The target is a NUDIX hydrolase from Desulfobotulus, possibly one domain of it.

Target sequence: MTEKTAYPIPAVGAVVFHENKVLLVKRGKAPAAGYWAIPGGKMRLGEGYGEAAEREIFEETGIRIRAGEVVWVMDLVEKDDQGRIIWHYLIVDVLGHYLEGEPRAGDDAREAAWISEEELENLCVSPDTLKMLAEVFGFGISV

Starting antibody Fv, numbered sequentially along each chain: VH: EVQLVESGGGLVQPGGSLRLSCAASGFEIDYAPMSWVRQAPGKGLEWVSLILLESKIFYADSVKGRFIISRDNSKNTLYLQMNSLRAEDTAVYYCARVNFLQYFEVWGQGTTVTVSS VL: DIQLTQSPSFLSASVGDRVTITCRASQGIDDKLAWYQQKPGKAPKLLIYGASNLHSGVPSRFSGSGSGTEFKLTISSLQPEDFATYYCQQNLSPRSITFGQGTRLEIK

The predicted pose of the binder on its target:
């Protein structure tokens, strides 16, 4: 959970394809428990965003990747009912080149799996993830 | 410096085949989205095909089933195999490097394909 | 497919004029629009991306605006080297990419 800071908090995600499926994780905790999204998390002090993506994907899924190009950048800002900023994440999503491993859930994720385009239609996937997959990769239906 | 050089254009009869090549330099072709765009004489630009990743390939409806985009990483070269050519395929064919948001950042000089009896 | 219609198709103007070219999409495309300049016998060149962002190396007299279904390219003070054909291009999805029919700009 984000503590109040004077600065945005940097985070990363990775889009990983293998055999025409995308690596997604199912969140195990509220508020979005049960939603599927690309894996990722906060950067550590002194860590490059590629290093962070490689570490987070392995911790959450057991999959080893090589971080590639940035494919999406977003600001996730939440405000209270008075319009004051509660937290601000700057999220950098990279293309992750699959190296090895089979998905297994770790850390905060309840499930990790390779998800086909067809399976996306039948899963509760975060709107931000659906939008990015459709617009950048033509994977699934744009929201 | 990033450069793209197309080749392989020429005169071909309807129903024939032709393979275009696009030699890339200044970057590795296997990690960049790449596209073919064509322009018939006196006409506008028409997108032909896009390769994002090894298995994420898209085609315009007008060429689907007849054209095949591919790349050879060892030669740093993009290809367009054109089969069952028709007169309406007559155009200058441009090779382009595309970013992941599908903006056409770098273009080659084009190679001309003429389909005529 | 998303059709893009440019207006006007042909435009003649004098050096120093302010010129505006419109691109209209057949459905909403958010800000997923780019503009290209093509001079005779040359490949197209990217001018504007994301509807309003000036690509590196493009003169500041070029600007873009719009969202949804209506977009504009503006040249604030036309120069002799701006004689060209201009194309808009939508990129809502990599499944289907389309260009406008083009606007030919001639300098008087």
């Amino acid at each position: 959970m984000t503590e109040k800071t004077a600065y945005p908090i940097p985070a990363v995600g990775a889009v990983v394809f293998h055999e025409n499926k995308v690596l997604l994780v199912k969140r195990g905790k509220a508020p979005a428990a049960g939603y599927w999204a690309i894996p990722g998390g906060k950067m550590r002090l002194g860590e490059g965003y590629g290093e962070a993506a490689e570490r987070e994907i392995f911790e959450e899924t057991g999959i080893r990747i090589r971080a590639g190009e940035v494919v999406w950048v977003m600001d996730l800002v939440e405000k209270d009912d008075q319009g004051r900023i509660i937290w601000h994440y700057l999220i950098v999503d990279v293309l992750g080149h699959y190296l090895e491993g089979e998905p297994r859930a770790g850390d905060d994720a309840r499930e990790a799996a390779w998800i086909s385009e067809e399976e996306l239609e039948n899963l509760c996937v975060s709107p931000d993830t659906l939008k990015m997959l459709a617009e950048v990769f033509g994977f699934g239906i744009s929201v | 410096e990033v450069q793209l050089v197309e080749s392989g254009g020429g005169l071909v009869q309807p129903g024939g085949s032709l393979r275009l090549s696009c030699a890339a330099s200044g970057f590795e072709i296997d990690y960049a989205p790449m596209s073919w765009v064509r322009q018939a004489p006196g006409k506008g630009l028409e997108w032909v095909s896009l390769i994002l990743l090894e298995s994420k390939i898209f085609y315009a409806d007008s060429v689907k089933g007849r054209f095949i985009i591919s790349r050879d990483n060892s030669k740093n070269t993009l290809y367009l195999q054109m089969n069952s050519l028709r007169a309406e395929d007559t155009a200058v064919y441009y090779c382009a490097r595309v970013n992941f948001l599908q903006y056409f950042e770098v273009w080659g000089q084009g190679t001309t394909v003429t389909v005529s009896s | 497919d998303i059709q893009l219609t440019q207006s006007p198709s042909f435009l003649s103007a004098s050096v120093g004029d302010r010129v505006t070219i419109t691109c209209r999409a057949s459905q909403g495309i958010d800000d997923k629009l780019a503009w290209y300049q093509q001079k005779p016998g040359k490949a197209p060149k990217l001018l504007i991306y994301g509807a309003s962002n000036l690509h590196s190396g493009v003169p500041s007299r070029f600007s873009g605006s719009g969202s949804g279904t209506e977009f504009k390219l503006t040249i604030s003070s036309l120069q002799p080297e701006d004689f060209a054909t201009y194309y808009c291009q939508q990129n809502l999805s990599p499944r289907s990419i389309t260009f406008g029919q083009g606007t030919r700009l001639e300098i008087k």

All structures and effects on binding are computed, not measured, and reflect how a structure prediction model judges each interface.

## Mutant 1

Heavy-chain L52D/L53F changes neighboring CDR-H2 leucines. Both rest against target F137, and L53 also meets target F17. The mutant ranks far worse than the starting design, which remains the reference. It cannot be placed reliably on the target. A charge beside F137 and a bulkier ring at position 53 could each disrupt this hydrophobic patch.

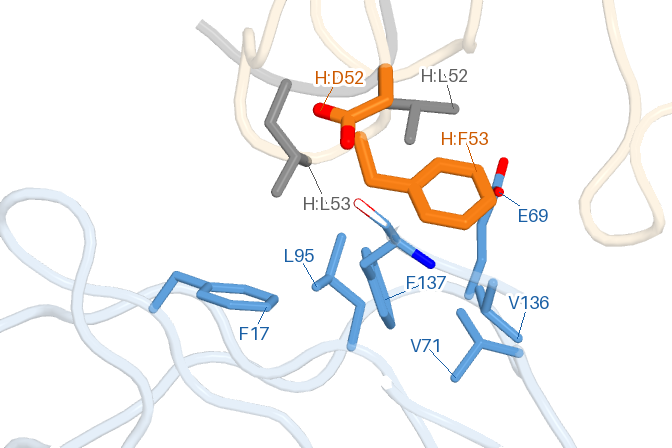
Heavy-chain L52D/L53F is overlaid on the earlier pose near target F17 and F137, with old side chains gray, new ones orange and target residues blue. Each close-up shows one of several predicted models, with close polar atoms joined by dashes; the text goes by what most predictions agree on, which may be fewer bonds.

## Mutant 2

Heavy-chain L52I changes only the leucine that lies against target F137. The mutant is predicted to bind more tightly and becomes the reference. Isoleucine keeps the same contact, so the contacts alone do not explain the gain. Its branch close to the backbone may fit the ring better or steady the loop.

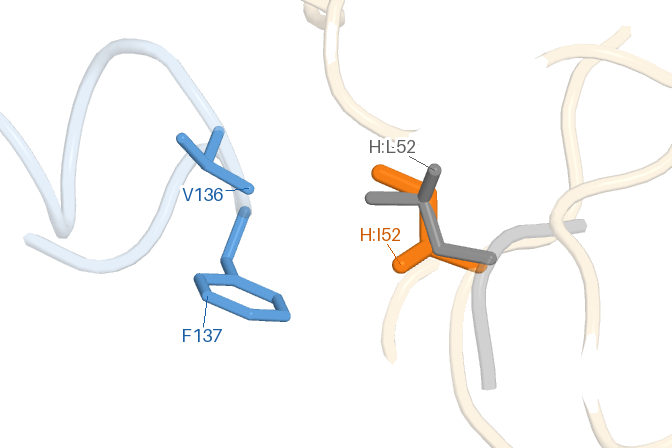
Heavy-chain L52I is shown with target V136 and F137.

## Mutant 3

Heavy-chain L53V/light-chain K32Y alters the leucine touching target F17 and F137 and the CDR-L1 lysine that forms a salt bridge with target E135. This pair ranks far worse and is dropped. No dependable complex emerges. Valine may be too short for the aromatic patch, and tyrosine cannot replace the lysine's charge, but their effects are not separated.

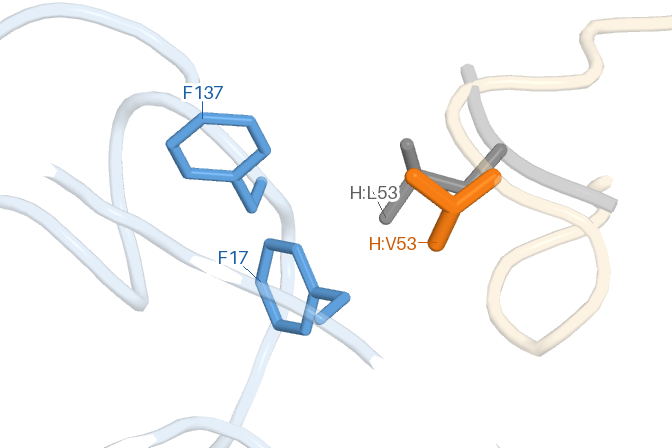
Heavy-chain L53V is shown with target F17 and F137.

## Mutant 4

Heavy-chain F58Q/light-chain L92I replaces a CDR-H2 ring lying against target G138 and a CDR-L3 leucine that grazes target E135. Predicted binding is weaker, so the reference stands. Neither new residue holds a contact, and the pose shifts. Heavy-chain E28 gains a salt bridge with target R66 and touches H97. However, heavy-chain S55 and Q102 lose hydrogen bonds to target N20 and V136, and light-chain K32 loses its bridge to E135. A flat ring over the exposed glycine backbone may help hold the original orientation.

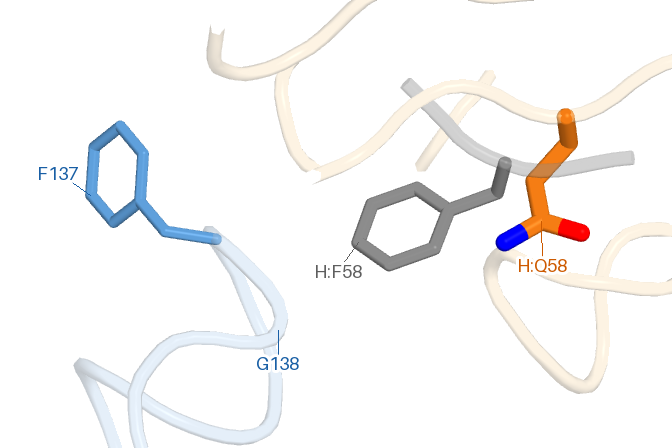
Heavy-chain F58Q is shown with target F137 and G138.

## Mutant 5

Heavy-chain F58H/light-chain R95Y changes the same ring over target G138, along with a CDR-L3 arginine. That arginine pairs with target E117 and hydrogen-bonds to the backbone of G138 and G140. The mutant ranks far worse and is set aside. Its position on the target is uncertain. Tyrosine lacks arginine's charge and array of hydrogen-bond donors, a plausible cause, although the more polar histidine may contribute.

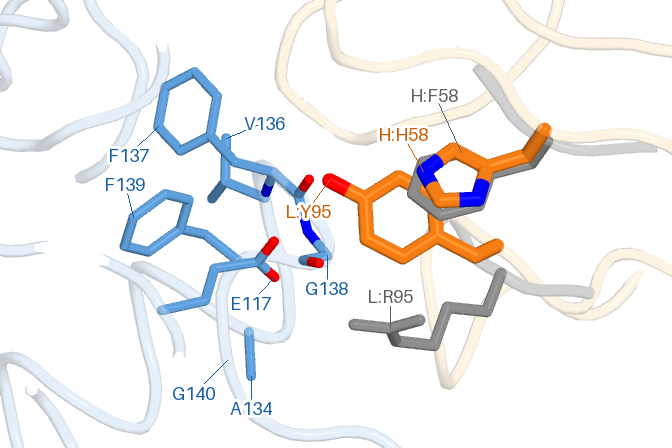
Heavy-chain F58H/light-chain R95Y is overlaid on the earlier pose near target E117, F137, G138 and G140.

## Mutant 6

In heavy-chain Y31F/light-chain P94T, the original CDR-H1 tyrosine hydrogen-bonds to target R66 and touches H97, while the CDR-L3 proline sits against target E135, F137 and G138. The mutant is predicted to bind much more weakly and is not kept. Phenylalanine contacts target L95 and H97 but has no hydroxyl for R66. Threonine only brushes target A134, E135 and G138, and neighboring light-chain R95 loses its hydrogen bond to G138. Proline may therefore both fill space and position the arginine.

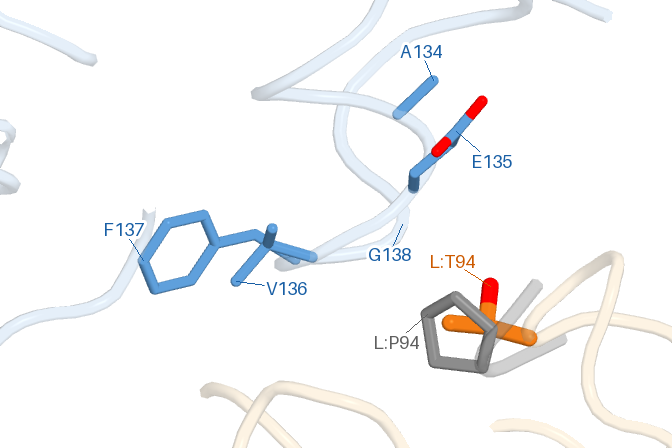
Light-chain P94T is shown with target A134, E135, F137 and G138.

## Mutant 7

Heavy-chain F58S/light-chain P94W replaces two residues that meet target G138, with the proline also touching E135 and F137. The combination ranks far worse, leaving the reference unchanged. The model finds no convincing way to dock it. Serine removes a broad hydrophobic face, while tryptophan may crowd the site and loosen a loop that proline restrains.

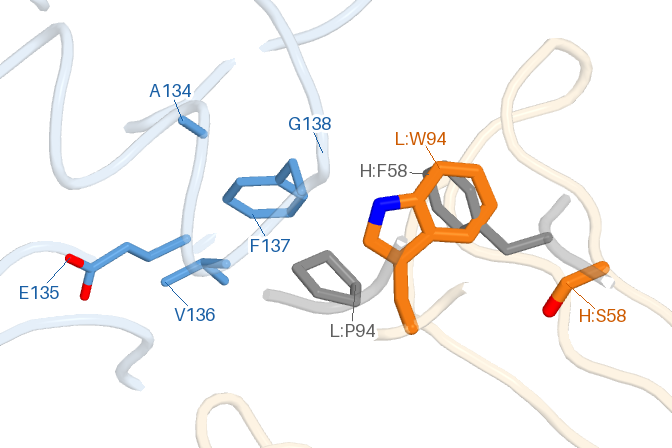
Heavy-chain F58S/light-chain P94W is shown with target residues A134 through G138.

## Mutant 8

Light-chain D30L replaces a CDR-L1 aspartate that lies near the like-charged target E135 and, in the starting design, pairs with target K131. Binding is predicted to be weaker, and the aspartate stays. Leucine makes no lasting contact. Any relief from repulsion is apparently outweighed, perhaps because this charged helix surface favors a polar neighbor that can reach K131.

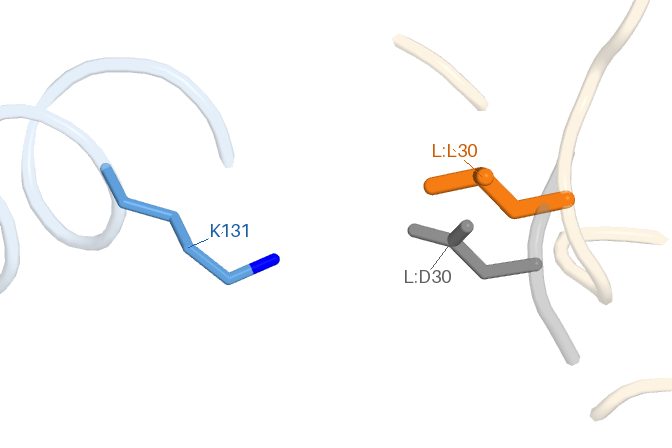
Light-chain D30L is shown with target K131.

## Mutant 9

Heavy-chain F100N changes the CDR-H3 ring that nestles among target E69, V71, L95, V136 and F137. This single change ranks far worse and is discarded. The complex no longer has a well-defined arrangement. A small polar amide probably cannot fill the largely hydrophobic site between the target's strands and helix, which suggests that F100 is an anchor.

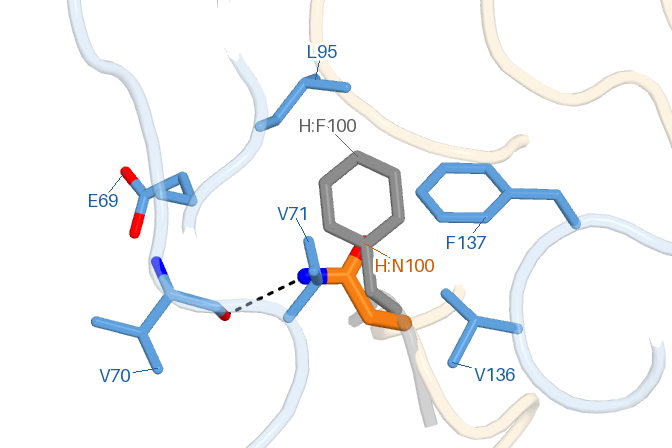
Heavy-chain F100N is shown with target E69, V71, L95, V136 and F137.

## Mutant 10

Heavy-chain E28D/K56S shortens a CDR-H1 glutamate with no regular target partner and replaces a CDR-H2 lysine that pairs with target E117 and hydrogen-bonds to the G138 backbone. The mutant ranks about level with the reference, which is retained. D28 remains out of contact, S56 hydrogen-bonds to the target F137 backbone, and light-chain R95 settles against G138. These contacts may compensate for the lost salt bridge, so a charge at position 56 appears dispensable here.

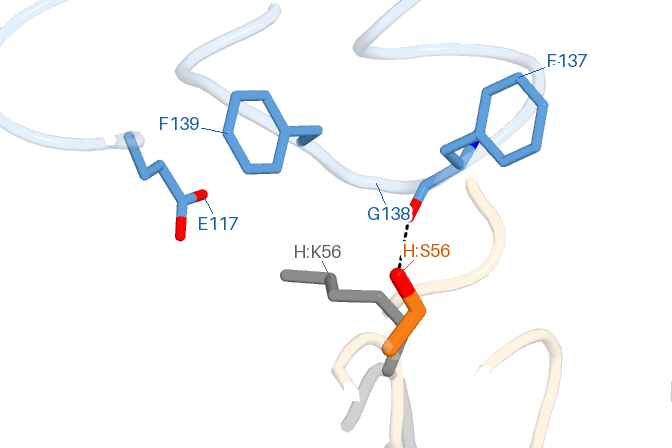
Heavy-chain K56S is shown with target E117, F137 and G138.

## Mutant 11

Heavy-chain F100M/light-chain P94L changes the ring among target E69, V71, L95, V136 and F137, and the proline beside target E135, F137 and G138. Much weaker binding is predicted, and neither change is kept. The binding mode is unresolved. Both replacements are hydrophobic but more flexible, suggesting that shape and rigidity matter at one or both positions.

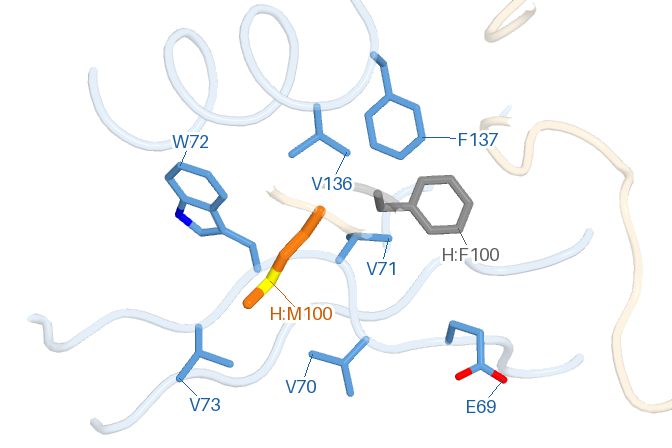
Heavy-chain F100M is shown with target E69, V71, V136 and F137.

## Mutant 12

Heavy-chain D30E/K56R lengthens a CDR-H1 aspartate that has no consistent target contact and replaces the lysine bonded to target E117 and G138. The mutant ranks far better, and both changes enter the reference. E30 stays clear of the target. R56 keeps the lysine's interactions, adds hydrogen bonds to target N20 and the F137 backbone, and lies against F139. Heavy-chain L53 now reaches target L95 and light-chain R95 rests against G138, while heavy-chain S55 loses its bond to N20. Arginine's broad guanidinium group is the likelier source of the gain, though it is not tested alone.

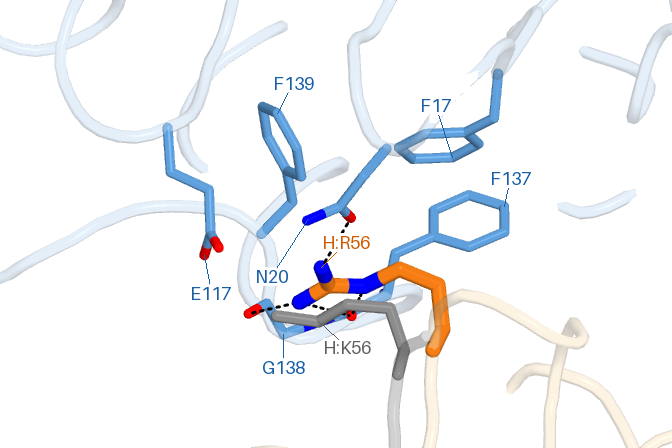
Heavy-chain K56R is shown with target N20, E117, F137, G138 and F139.

## Mutant 13

Heavy-chain R56S/light-chain P94S replaces the arginine linking target N20, E117 and F137 through F139, and the proline lying along target E135 through G138. The result ranks far worse, and the reference holds. No trustworthy placement is found. Because serine at heavy-chain 56 is tolerated in mutant 10, suspicion falls on the proline change, although giving up arginine's extra contacts probably costs something too.

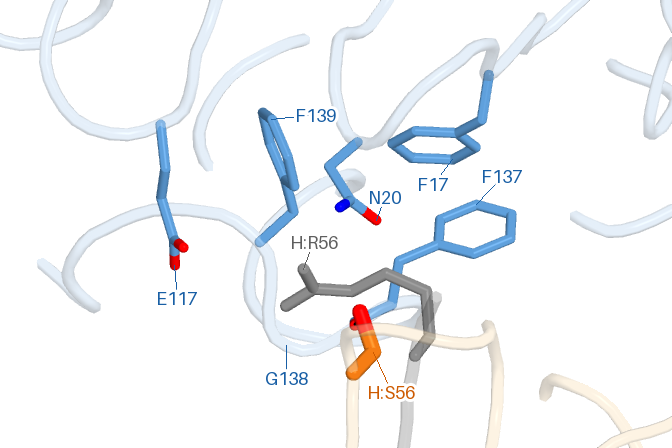
Heavy-chain R56S is shown with target N20, E117 and F137 through F139.

## Mutant 14

Heavy-chain L53I/light-chain K32R changes the leucine touching target F17, L95 and F137 and the lysine paired with target E135. Tighter binding is predicted, and this mutant becomes the reference. I53 contacts only F17, and R32 preserves the salt bridge. Heavy-chain R56 gains packing against target F137 but loses its bond to N20, and heavy-chain Y31 leaves target H97. The contacts do not clearly explain the improvement. Unlike mutant 3, this pair preserves both hydrophobic bulk and positive charge, which may allow a finer fit.

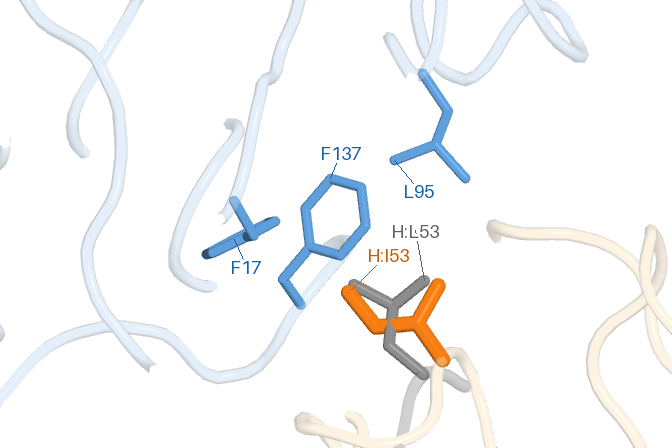
Heavy-chain L53I is shown with target F17, L95 and F137.

## Mutant 15

Heavy-chain I52L/L101P restores the original leucine beside target F137 and replaces the CDR-H3 leucine touching target W72. The mutant ranks worse and is not carried forward. L52 still meets F137, but P101 does not engage the target. Heavy-chain Y31 regains target H97, and light-chain P94 trades target E135 for V136. Heavy-chain R56 loses its packing against F137, and light-chain R95 loses its bond to G140. Mutant 2 implicates the reversion, and the missing W72 contact may add to the cost.

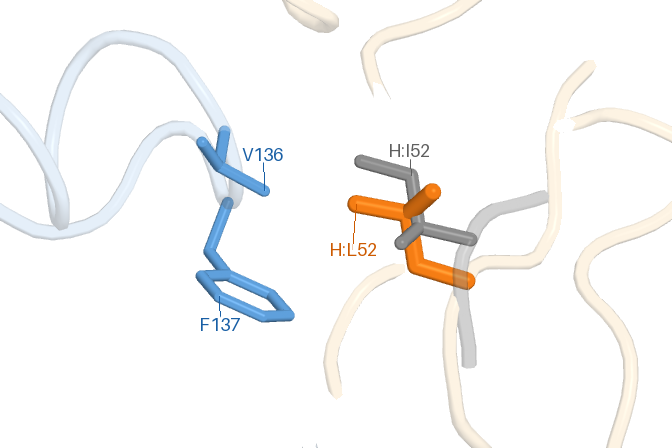
Heavy-chain I52L is shown with target V136 and F137.

## Mutant 16

Heavy-chain F100W/light-chain L92F enlarges the ring among target E69, V71, L95, V136 and F137, and the leucine that skims target E135. Predicted binding is essentially unchanged, so the reference stays. W100 keeps the old contacts except L95, and F92 remains marginal. Heavy-chain I53 gains target F137, while heavy-chain Y31 leaves target R66, light-chain D30 loses its bridge to K131 and light-chain P94 leaves F137. The site appears to accept a larger aromatic without clear benefit.

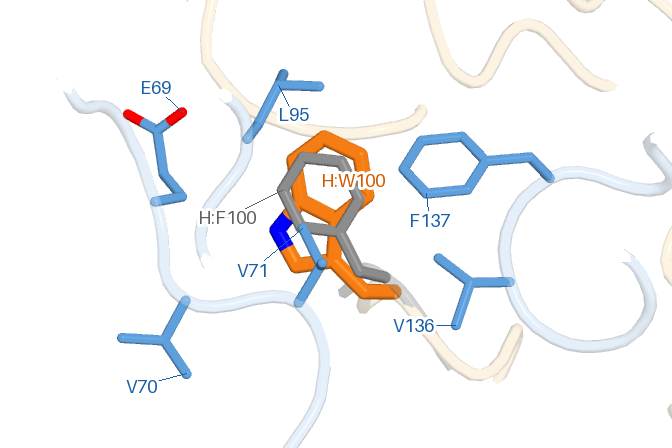
Heavy-chain F100W is shown with target E69, V71, L95, V136 and F137.

## Final design and target preferences

The best design is mutant 14, carrying heavy-chain D30E/L52I/L53I/K56R and light-chain K32R. It ranks far better than the start, and its interface is predicted with confidence.

Final sequence: VH: EVQLVESGGGLVQPGGSLRLSCAASGFEIEYAPMSWVRQAPGKGLEWVSLIIIESRIFYADSVKGRFIISRDNSKNTLYLQMNSLRAEDTAVYYCARVNFLQYFEVWGQGTTVTVSS VL: DIQLTQSPSFLSASVGDRVTITCRASQGIDDRLAWYQQKPGKAPKLLIYGASNLHSGVPSRFSGSGSGTEFKLTISSLQPEDFATYYCQQNLSPRSITFGQGTRLEIK

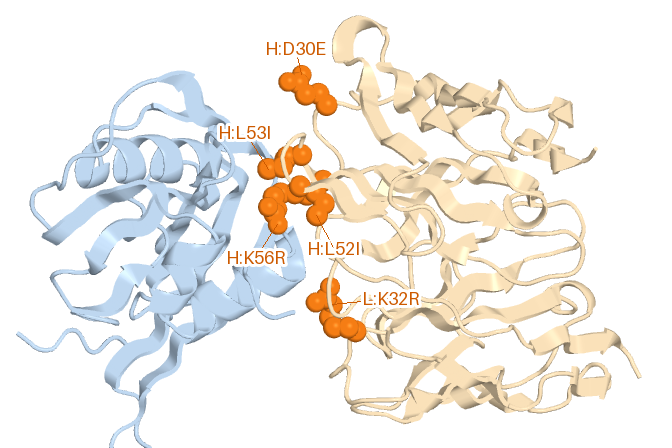
The final complex shows the target in pale blue, the binder in pale orange and the side chains that differ from the start as orange spheres.

The predictions favor hydrophobic contacts around target F137. Heavy-chain 100 suits an aromatic that also reaches V71 and V136, and heavy-chain 52 prefers isoleucine to leucine. The best design also places heavy-chain I53 against target F17, F58 over F137 and G138, and L101 against W72. Every mutant replacing heavy-chain F58 or light-chain P94 ranks worse, although always alongside another change.

Around this core, the predictions favor arginine at heavy-chain 56 and light-chain 95, where it can pair with target E117 and hydrogen-bond to the backbone around G138. They also support a positive residue at light-chain 32 facing target E135 and aspartate at light-chain 30 near K131. Heavy-chain Y31 and Q102 complete the interface at target R66 and V136.

The clearest changes to avoid are a small polar residue at heavy-chain 100 and leucine at light-chain 30. Paired changes also argue against a charge at heavy-chain 52, a marked change of size at heavy-chain 53, tyrosine in place of the basic residues at light-chain 32 or 95, and any tested replacement of light-chain P94.